The target is a TetR family transcriptional regulator from Actinomycetes.

Target sequence: MAGPRERLIQSAIELMREYGVHATGLSDLLERSNTARGSIYQHFPAGKAELMEQATLEAGRIITAKIEQLTQALPAETVIDAFIDGWKRNLTDSSFAAGCPIMAAAQAAPDALAIREASAKVFADWSRVIGESIKSKGVDAATAASLGSFIVSSLEGAIIQCRSARSLQPLDDAKTGLMLLLRREDAD

Starting minibinder sequence: MTEKERQKMLLKLLEEEYKEKSGLERQLARAKAAGYGDDSAPVKSLNAQIAAVDDVAYPVMDKI

Structure prediction before any mutation:
């Protein structure tokens, strides 16, 4: 069994995906993680806000590493296809209840600065890694950076729409648009 | 098997599965353009083959 810190982080990620930052209470975190209240403050002295910040950074680090591994080894079209398919499965398995934990962090209250800054760092990391992959294929640096940002924005927007519509169609549409965009860049 | 070797194998397998899926999706699009409906034998067969590819690809993606 994972230790208390790891269980708290994982539970925070799951609850952020389902309920977001504001609606997730300390008691929800303790119950989901099967931990004692003292364990939260032992590992996260600033409490819920610190836990949510660290959960955002940890989820982000894992996903950033996967993006980096896939983009270094595989064609961009395959990487996009695989991530979209993974999100489709996550959405259907959760009955469209669970979204992206990084987007949940981005939508935290305006005064939850550390959590919002963590989300900004993660989105910047994702955009950078994707943009570097596009640049390595001969696209100029400014265009590659803009495309990296656009790909993240497009997929995040599609996931939000899937949740609200209870439909996978927004991800299918995002795939179509991104594949057209990438084929146009290859032709140029 | 080292972790580096395992990751290389998983990435190669994922690439092979998505290459097959892309081919099946093009065949599906052609069948639909030719007027075959969702309940037709060609579309049902193509959807079953795509599902079989997904059954391999999803665990591979998770392991990477």
């Amino acid at each position: 069994m994972a230790g208390p810190r790891e269980r708290l982080i994982q539970s925070a990620i799951e609850l952020m995906r389902e309920y977001g930052v504001h609606a997730t209470g300390l008691s929800d975190l303790l119950e989901r993680s099967n931990t004692a209240r003292g364990s939260i403050y032992q590992h996260f002295p600033a409490g819920k806000a610190e836990l949510m910040e660290q959960a955002t950074l940890e989820a982000g680090r894992i996903i950033t590493a996967k993006i980096e591994q896939l983009t270094q080894a595989l064609p961009a079209e395959t990487v996009i296809d695989a991530f979209i398919d993974g999100w489709k499965r996550n959405l259907t398995d959760s009955s469209f209840a669970a979204g992206c934990p990084i987007m949940a962090a981005a939508q935290a209250a305006p005064d939850a600065l550390a959590i919002r800054e963590a989300s900004a760092k993660v989105f910047a990391d994702w955009s950078r890694v994707i943009g570097e992959s596009i640049k390595s294929k001969g696209v100029d640096a400014a265009t590659a950076a803009s495309l990296g940002s656009f790909i993240v924005s497009s997929l995040e927007g599609a996931i939000i729409q899937c949740r609200s519509a209870r439909s996978l169609q927004p991800l299918d549409d995002a795939k179509t648009g991104l594949m057209l965009l990438l084929r146009r860049e290859d032709a140029d | 098997m080292t972790e580096k070797e395992r990751q290389k194998m998983l990435l190669k397998l994922l690439e092979e599965e998505y290459k097959e899926k892309s081919g099946l999706e093009r065949q599906l699009a052609r069948a639909k353009a030719a007027g075959y409906g969702d309940d037709s034998a060609p579309v049902k067969s193509l959807n079953a083959q795509i599902a079989a590819v997904d059954d391999v690809a999803y665990p591979v993606m998770d392991k990477i």

All structures and binding changes described here are computed predictions, not experimental observations.

## Design 1: Leu11Val and Met61Gln

Combining Leu11Val and Met61Gln in the binder gives a large predicted loss, with no reliable model of the complex. In the parent sequence, Leu11 rests against target Leu70, Ala73 and Leu74, while Met61 lies against target Lys66, Leu70, Ala82 and Phe83. Shortening one and making the other polar probably leaves this largely hydrophobic patch poorly covered, though their effects cannot be separated.

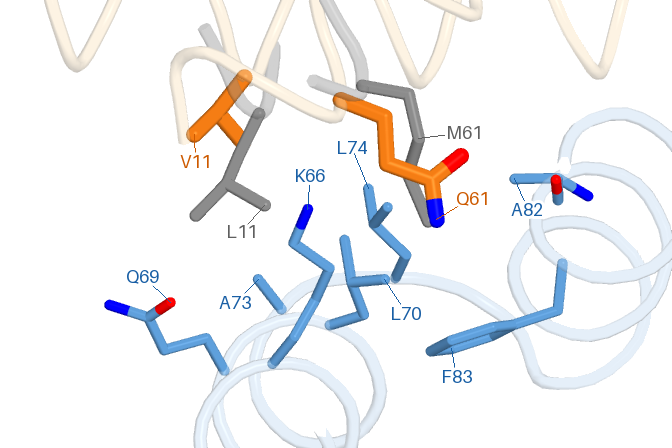
Leu11Val and Met61Gln overlaid on the parent pose near target Leu70, Leu74 and Phe83, with old side chains gray, new ones orange and target residues blue. These views use one predicted model apiece and draw its polar contacts as dashes; the text follows the consensus of the predictions, so the two can differ.

## Design 2: Glu15Leu and Tyr18Ser

With Glu15Leu and Tyr18Ser, predicted affinity decreases sharply, and the binder cannot be placed with confidence. Its Glu15 originally touches target Leu74. Its Tyr18 spans target Thr78, Asp81, Ala82 and Asp85 and hydrogen-bonds to the last. Serine has neither that surface nor that reach, making it the likelier cause.

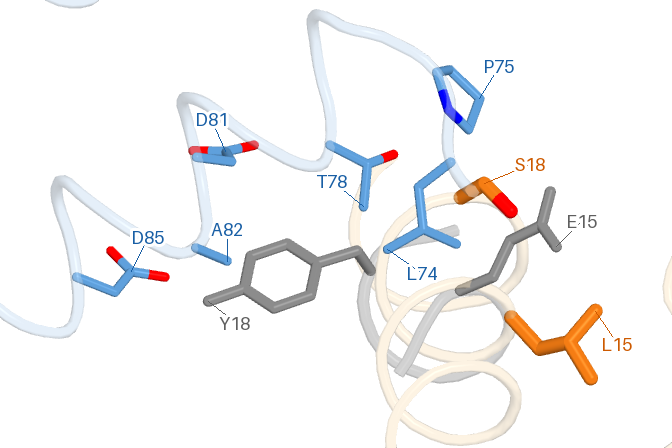
Glu15Leu and Tyr18Ser overlaid on the parent pose, beside target Leu74, Thr78, Asp81, Ala82 and Asp85.

## Design 3: Tyr58Phe

Tyr58Phe leaves predicted affinity about the same. The ring still meets target Arg89 and now also touches target Asp85, while binder Asp62 gains a salt bridge to that arginine. The hydroxyl appears dispensable, but the new contacts bring no clear advantage, so tyrosine stays.

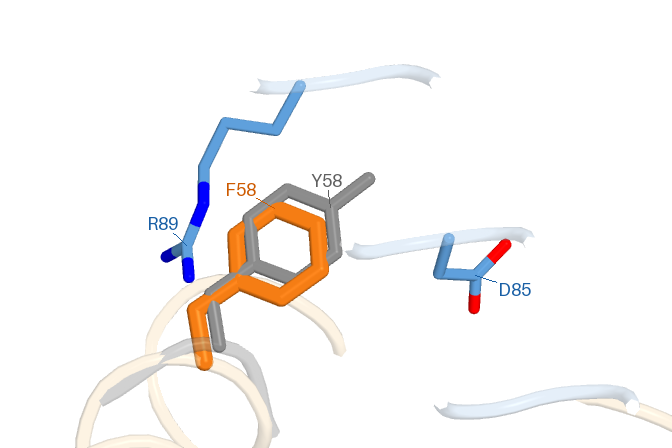
Tyr58Phe beside target Asp85 and Arg89.

## Design 4: Tyr58Gln

The predicted effect of Tyr58Gln is neutral. Glutamine takes over the contact with target Arg89, and the salt bridge from binder Asp62 appears again. This suggests that the position does not need an aromatic ring.

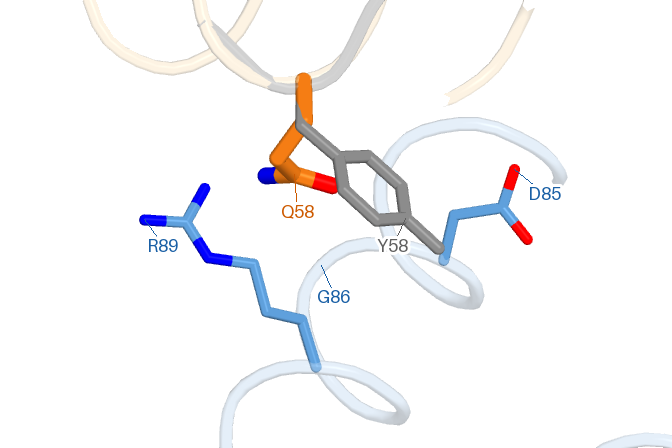
Tyr58Gln with target Asp85, Gly86 and Arg89.

## Design 5: Tyr36Gly and Tyr58Phe

Pairing Tyr36Gly with Tyr58Phe produces no appreciable predicted change. Binder position 36 lies in a loop and makes no lasting target contact as either residue. Phenylalanine again touches target Asp85 and Arg89, and the starting binder remains the parent sequence.

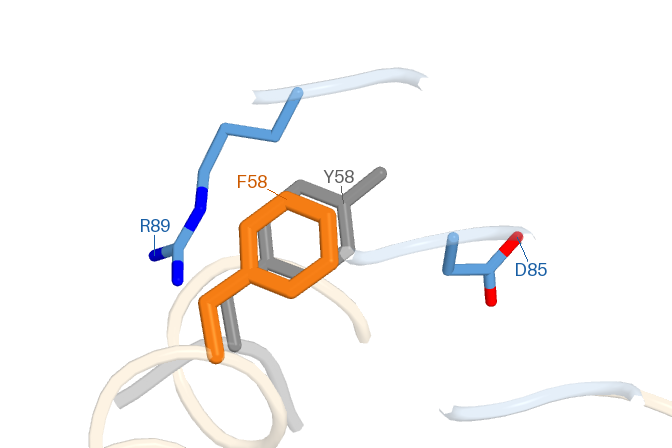
Tyr58Phe next to target Asp85 and Arg89.

## Design 6: Asp54Val

Asp54Val brings a large predicted gain and is carried forward. The original aspartate, on the binder's second helix, puts a negative charge close to target Asp85. Valine sits against that residue instead, probably relieving the repulsion. Binder Tyr58 gains a hydrogen bond to target Asn90, and binder Lys21 gains a salt bridge to target Asp81, although it also approaches the target's positive Lys175.

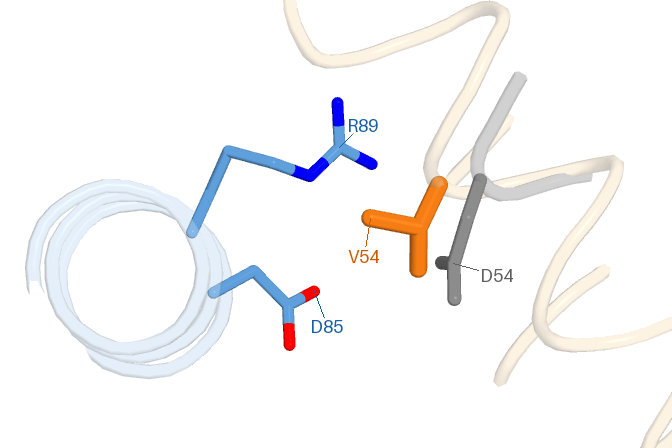
Asp54Val near target Asp85 and Arg89.

## Design 7: Glu20Ile and Val54Asp

After Glu20Ile and Val54Asp, the modelled interface deteriorates markedly. Binder position 20 has no persistent target contact before or after, whereas Asp54 again places like charges together at target Asp85. The salt bridge from binder Lys21 to target Asp81 disappears too. This mirrors design 6 and points to the returning aspartate as the main cause.

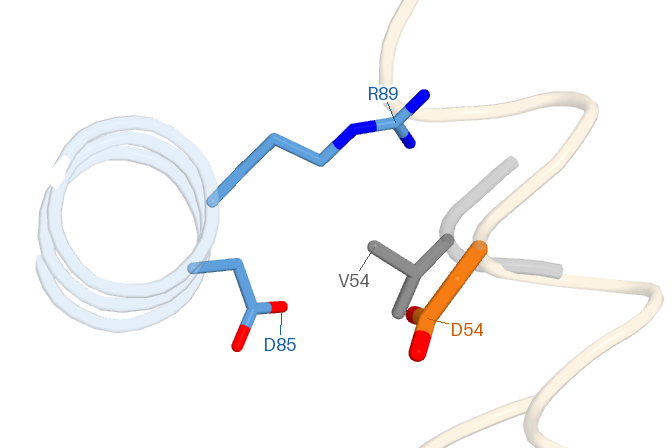
Val54Asp beside target Asp85 and Arg89.

## Design 8: Tyr58Ala

Tyr58Ala is expected to bind about as well as the parent sequence. Alanine still touches target Arg89 but gives up the contact with target Gly86 and the hydrogen bond to target Asn90. That bond therefore seems unlikely to explain the predicted gain in design 6.

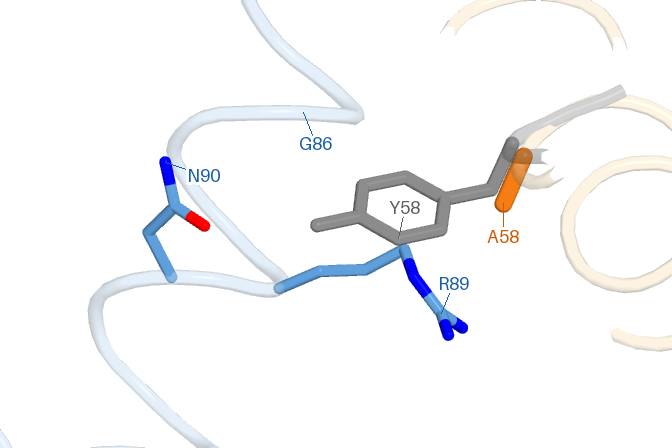
Tyr58Ala with target Gly86, Arg89 and Asn90.

## Design 9: Tyr58Trp and Met61Asp

The design carrying Tyr58Trp and Met61Asp is expected to be a much weaker binder, and it has no dependable bound model. Binder Met61 normally covers target Leu70, Ala82 and Phe83, where burying a short, charged aspartate should be costly. Binder position 58 has been tolerant, which makes Met61Asp the main suspect, although the bulky tryptophan could contribute.

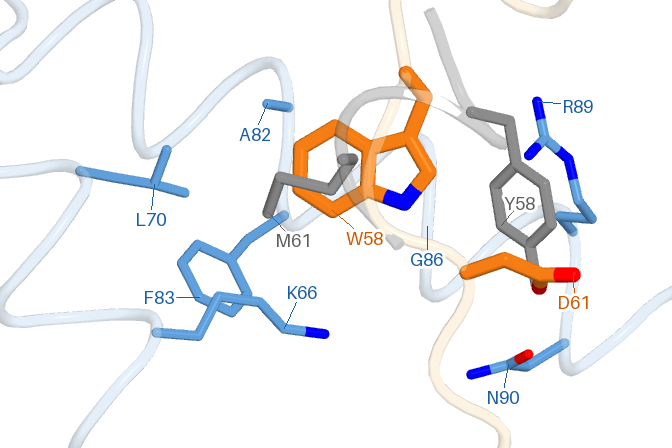
Tyr58Trp and Met61Asp near target Leu70, Ala82, Phe83 and Arg89.

## Design 10: Gln7Met and Glu17Leu

With Gln7Met and Glu17Leu, predicted affinity increases, and both enter the parent sequence. Binder Gln7 only grazes target Gln69, whereas the flexible, nonpolar methionine settles against it. Binder position 17 makes no regular target contact either way, though leucine might support the first helix. Either change could account for the result.

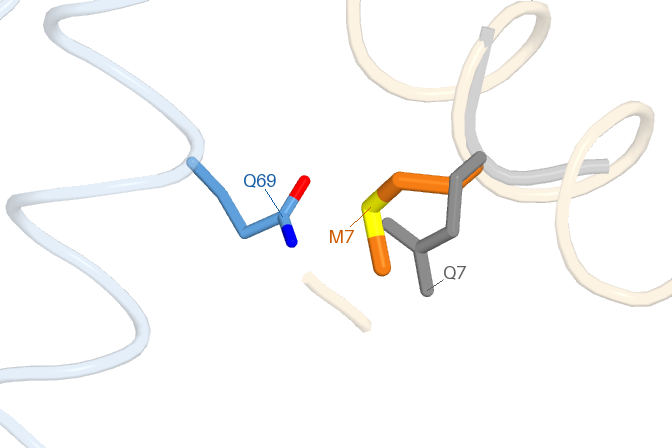
Gln7Met beside target Gln69.

## Design 11: Glu15Gly and Val56Lys

Glu15Gly and Val56Lys have a positive predicted effect, and both are kept. Glycine loses most of the glutamate's contact with target Leu74, but binder Leu14 now meets that residue. Removing the charged side chain may let the two leucines come together. Binder position 56 does not consistently touch the target as valine or lysine, but lysine generally suits a helix better and could help indirectly.

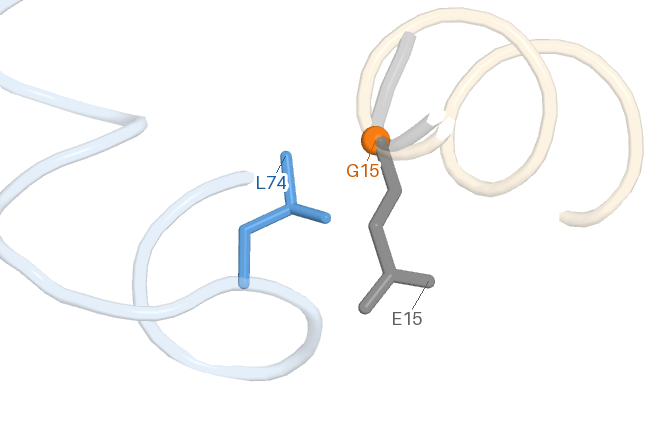
Glu15Gly near target Leu74.

## Design 12: Leu14Ile and Tyr58Glu

Leu14Ile with Tyr58Glu gives neither a predicted gain nor a loss. Isoleucine preserves the hydrophobic contact with target Leu74. Glutamate touches target Arg89 but loses the tyrosine's links to target Gly86 and Asn90, and binder Met61 no longer reaches target Phe83. An opposite charge beside the arginine offers no evident benefit in this pair.

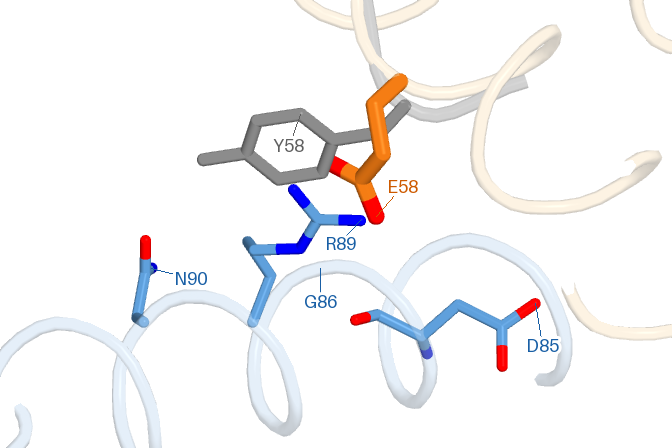
Tyr58Glu with target Asp85, Gly86, Arg89 and Asn90.

## Design 13: Lys21Asn and Ile64Phe

For Lys21Asn and Ile64Phe, the predicted effect is strongly negative, leaving the binder's placement uncertain. Neutral asparagine cannot reproduce the lysine's salt bridges to target Asp81 and Asp85. At the binder's end, Ile64 lies against target Leu70, where a larger ring may fit poorly. Either or both could be responsible.

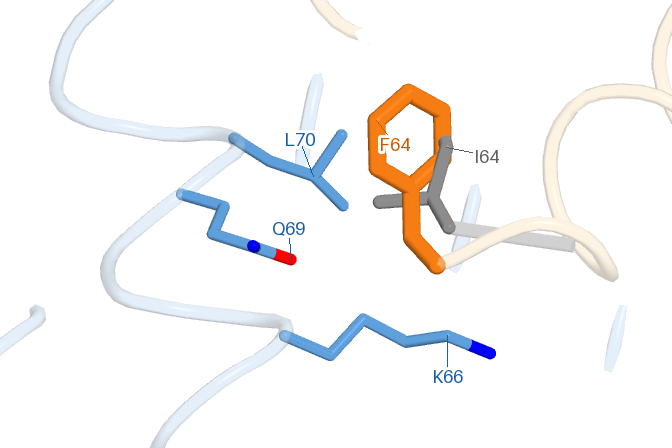
Ile64Phe near target Lys66, Gln69 and Leu70.

## Design 14: Ala51Asp and Val54Leu

Ala51Asp and Val54Leu leave predicted affinity essentially level. Binder position 51 has no stable target contact in either form, and leucine meets target Asp85 as valine does. Binder Tyr58 trades target Gly86 and Asn90 for Asp85, binder Met61 adds contact with target Lys66, and binder Asp55 loses its salt bridge to target Arg89. These shifts may offset one another.

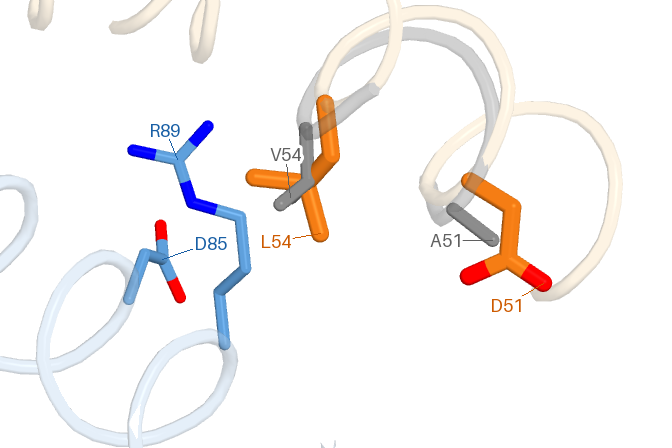
Ala51Asp and Val54Leu with target Asp85 and Arg89.

## Design 15: Met7Gln and Val54Leu

Together, Met7Gln and Val54Leu make little difference to predicted binding. Leucine comes with the same rearrangement as in design 14, while glutamine again only brushes target Gln69. Unless leucine masks a loss, binder Met7 contributes little, so Glu17Leu may have mattered in design 10 in a way the contacts do not explain.

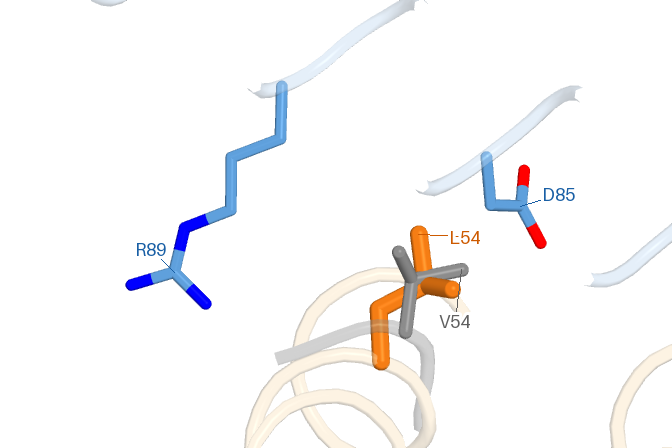
Val54Leu beside target Asp85 and Arg89.

## Design 16: Lys44Leu and Tyr58Ala

With Lys44Leu and Tyr58Ala, the modelled interface is about as good as before, and the parent sequence stands. Neither residue at binder position 44 steadily engages the target. Alanine again retains contact with target Arg89 while losing target Gly86 and Asn90, consistent with design 8.

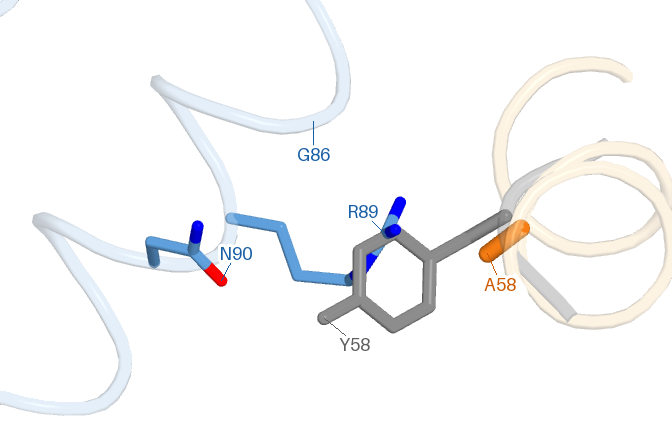
Tyr58Ala near target Gly86, Arg89 and Asn90.

## Overall sequence and target preferences

The best of the series is design 11, which carries Gln7Met, Glu15Gly, Glu17Leu, Asp54Val and Val56Lys and is expected to be a much stronger binder than the starting sequence.

Final sequence: MTEKERMKMLLKLLGELYKEKSGLERQLARAKAAGYGDDSAPVKSLNAQIAAVVDKAYPVMDKI

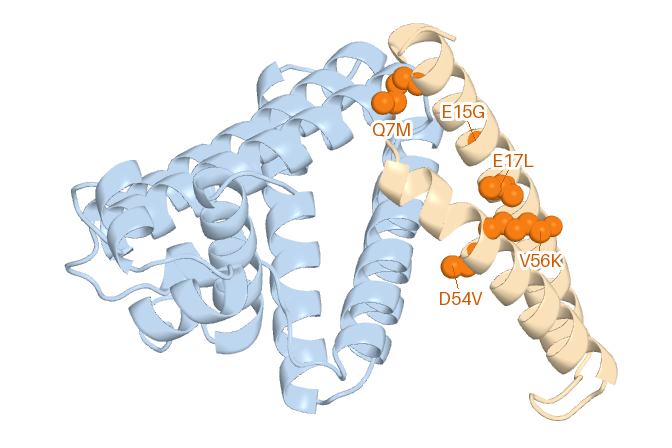
The final complex, with the target pale blue, the binder pale orange and side chains that differ from the start as orange spheres.

The predictions favor hydrophobic side chains over target Leu70, Ala73, Leu74, Ala82 and Phe83, supplied by binder Leu11, Met61, Ile64 and either leucine or isoleucine at 14. Facing target Asp81 and Asp85, they favor keeping the hydrogen-bonding ring of binder Tyr18 and the positive charge of binder Lys21. Support for these positions comes from paired changes, so their individual weights are uncertain.

The clearest predicted preference is for a nonpolar residue, valine or leucine, at binder position 54. Binder position 58 accepts small, polar or aromatic residues despite its visible contacts, and the benefit of Met7 is unproven. In the binder, the predictions argue against aspartate at 54 and, less directly, against polar or charged residues at 61 and short polar replacements at 18 and 21.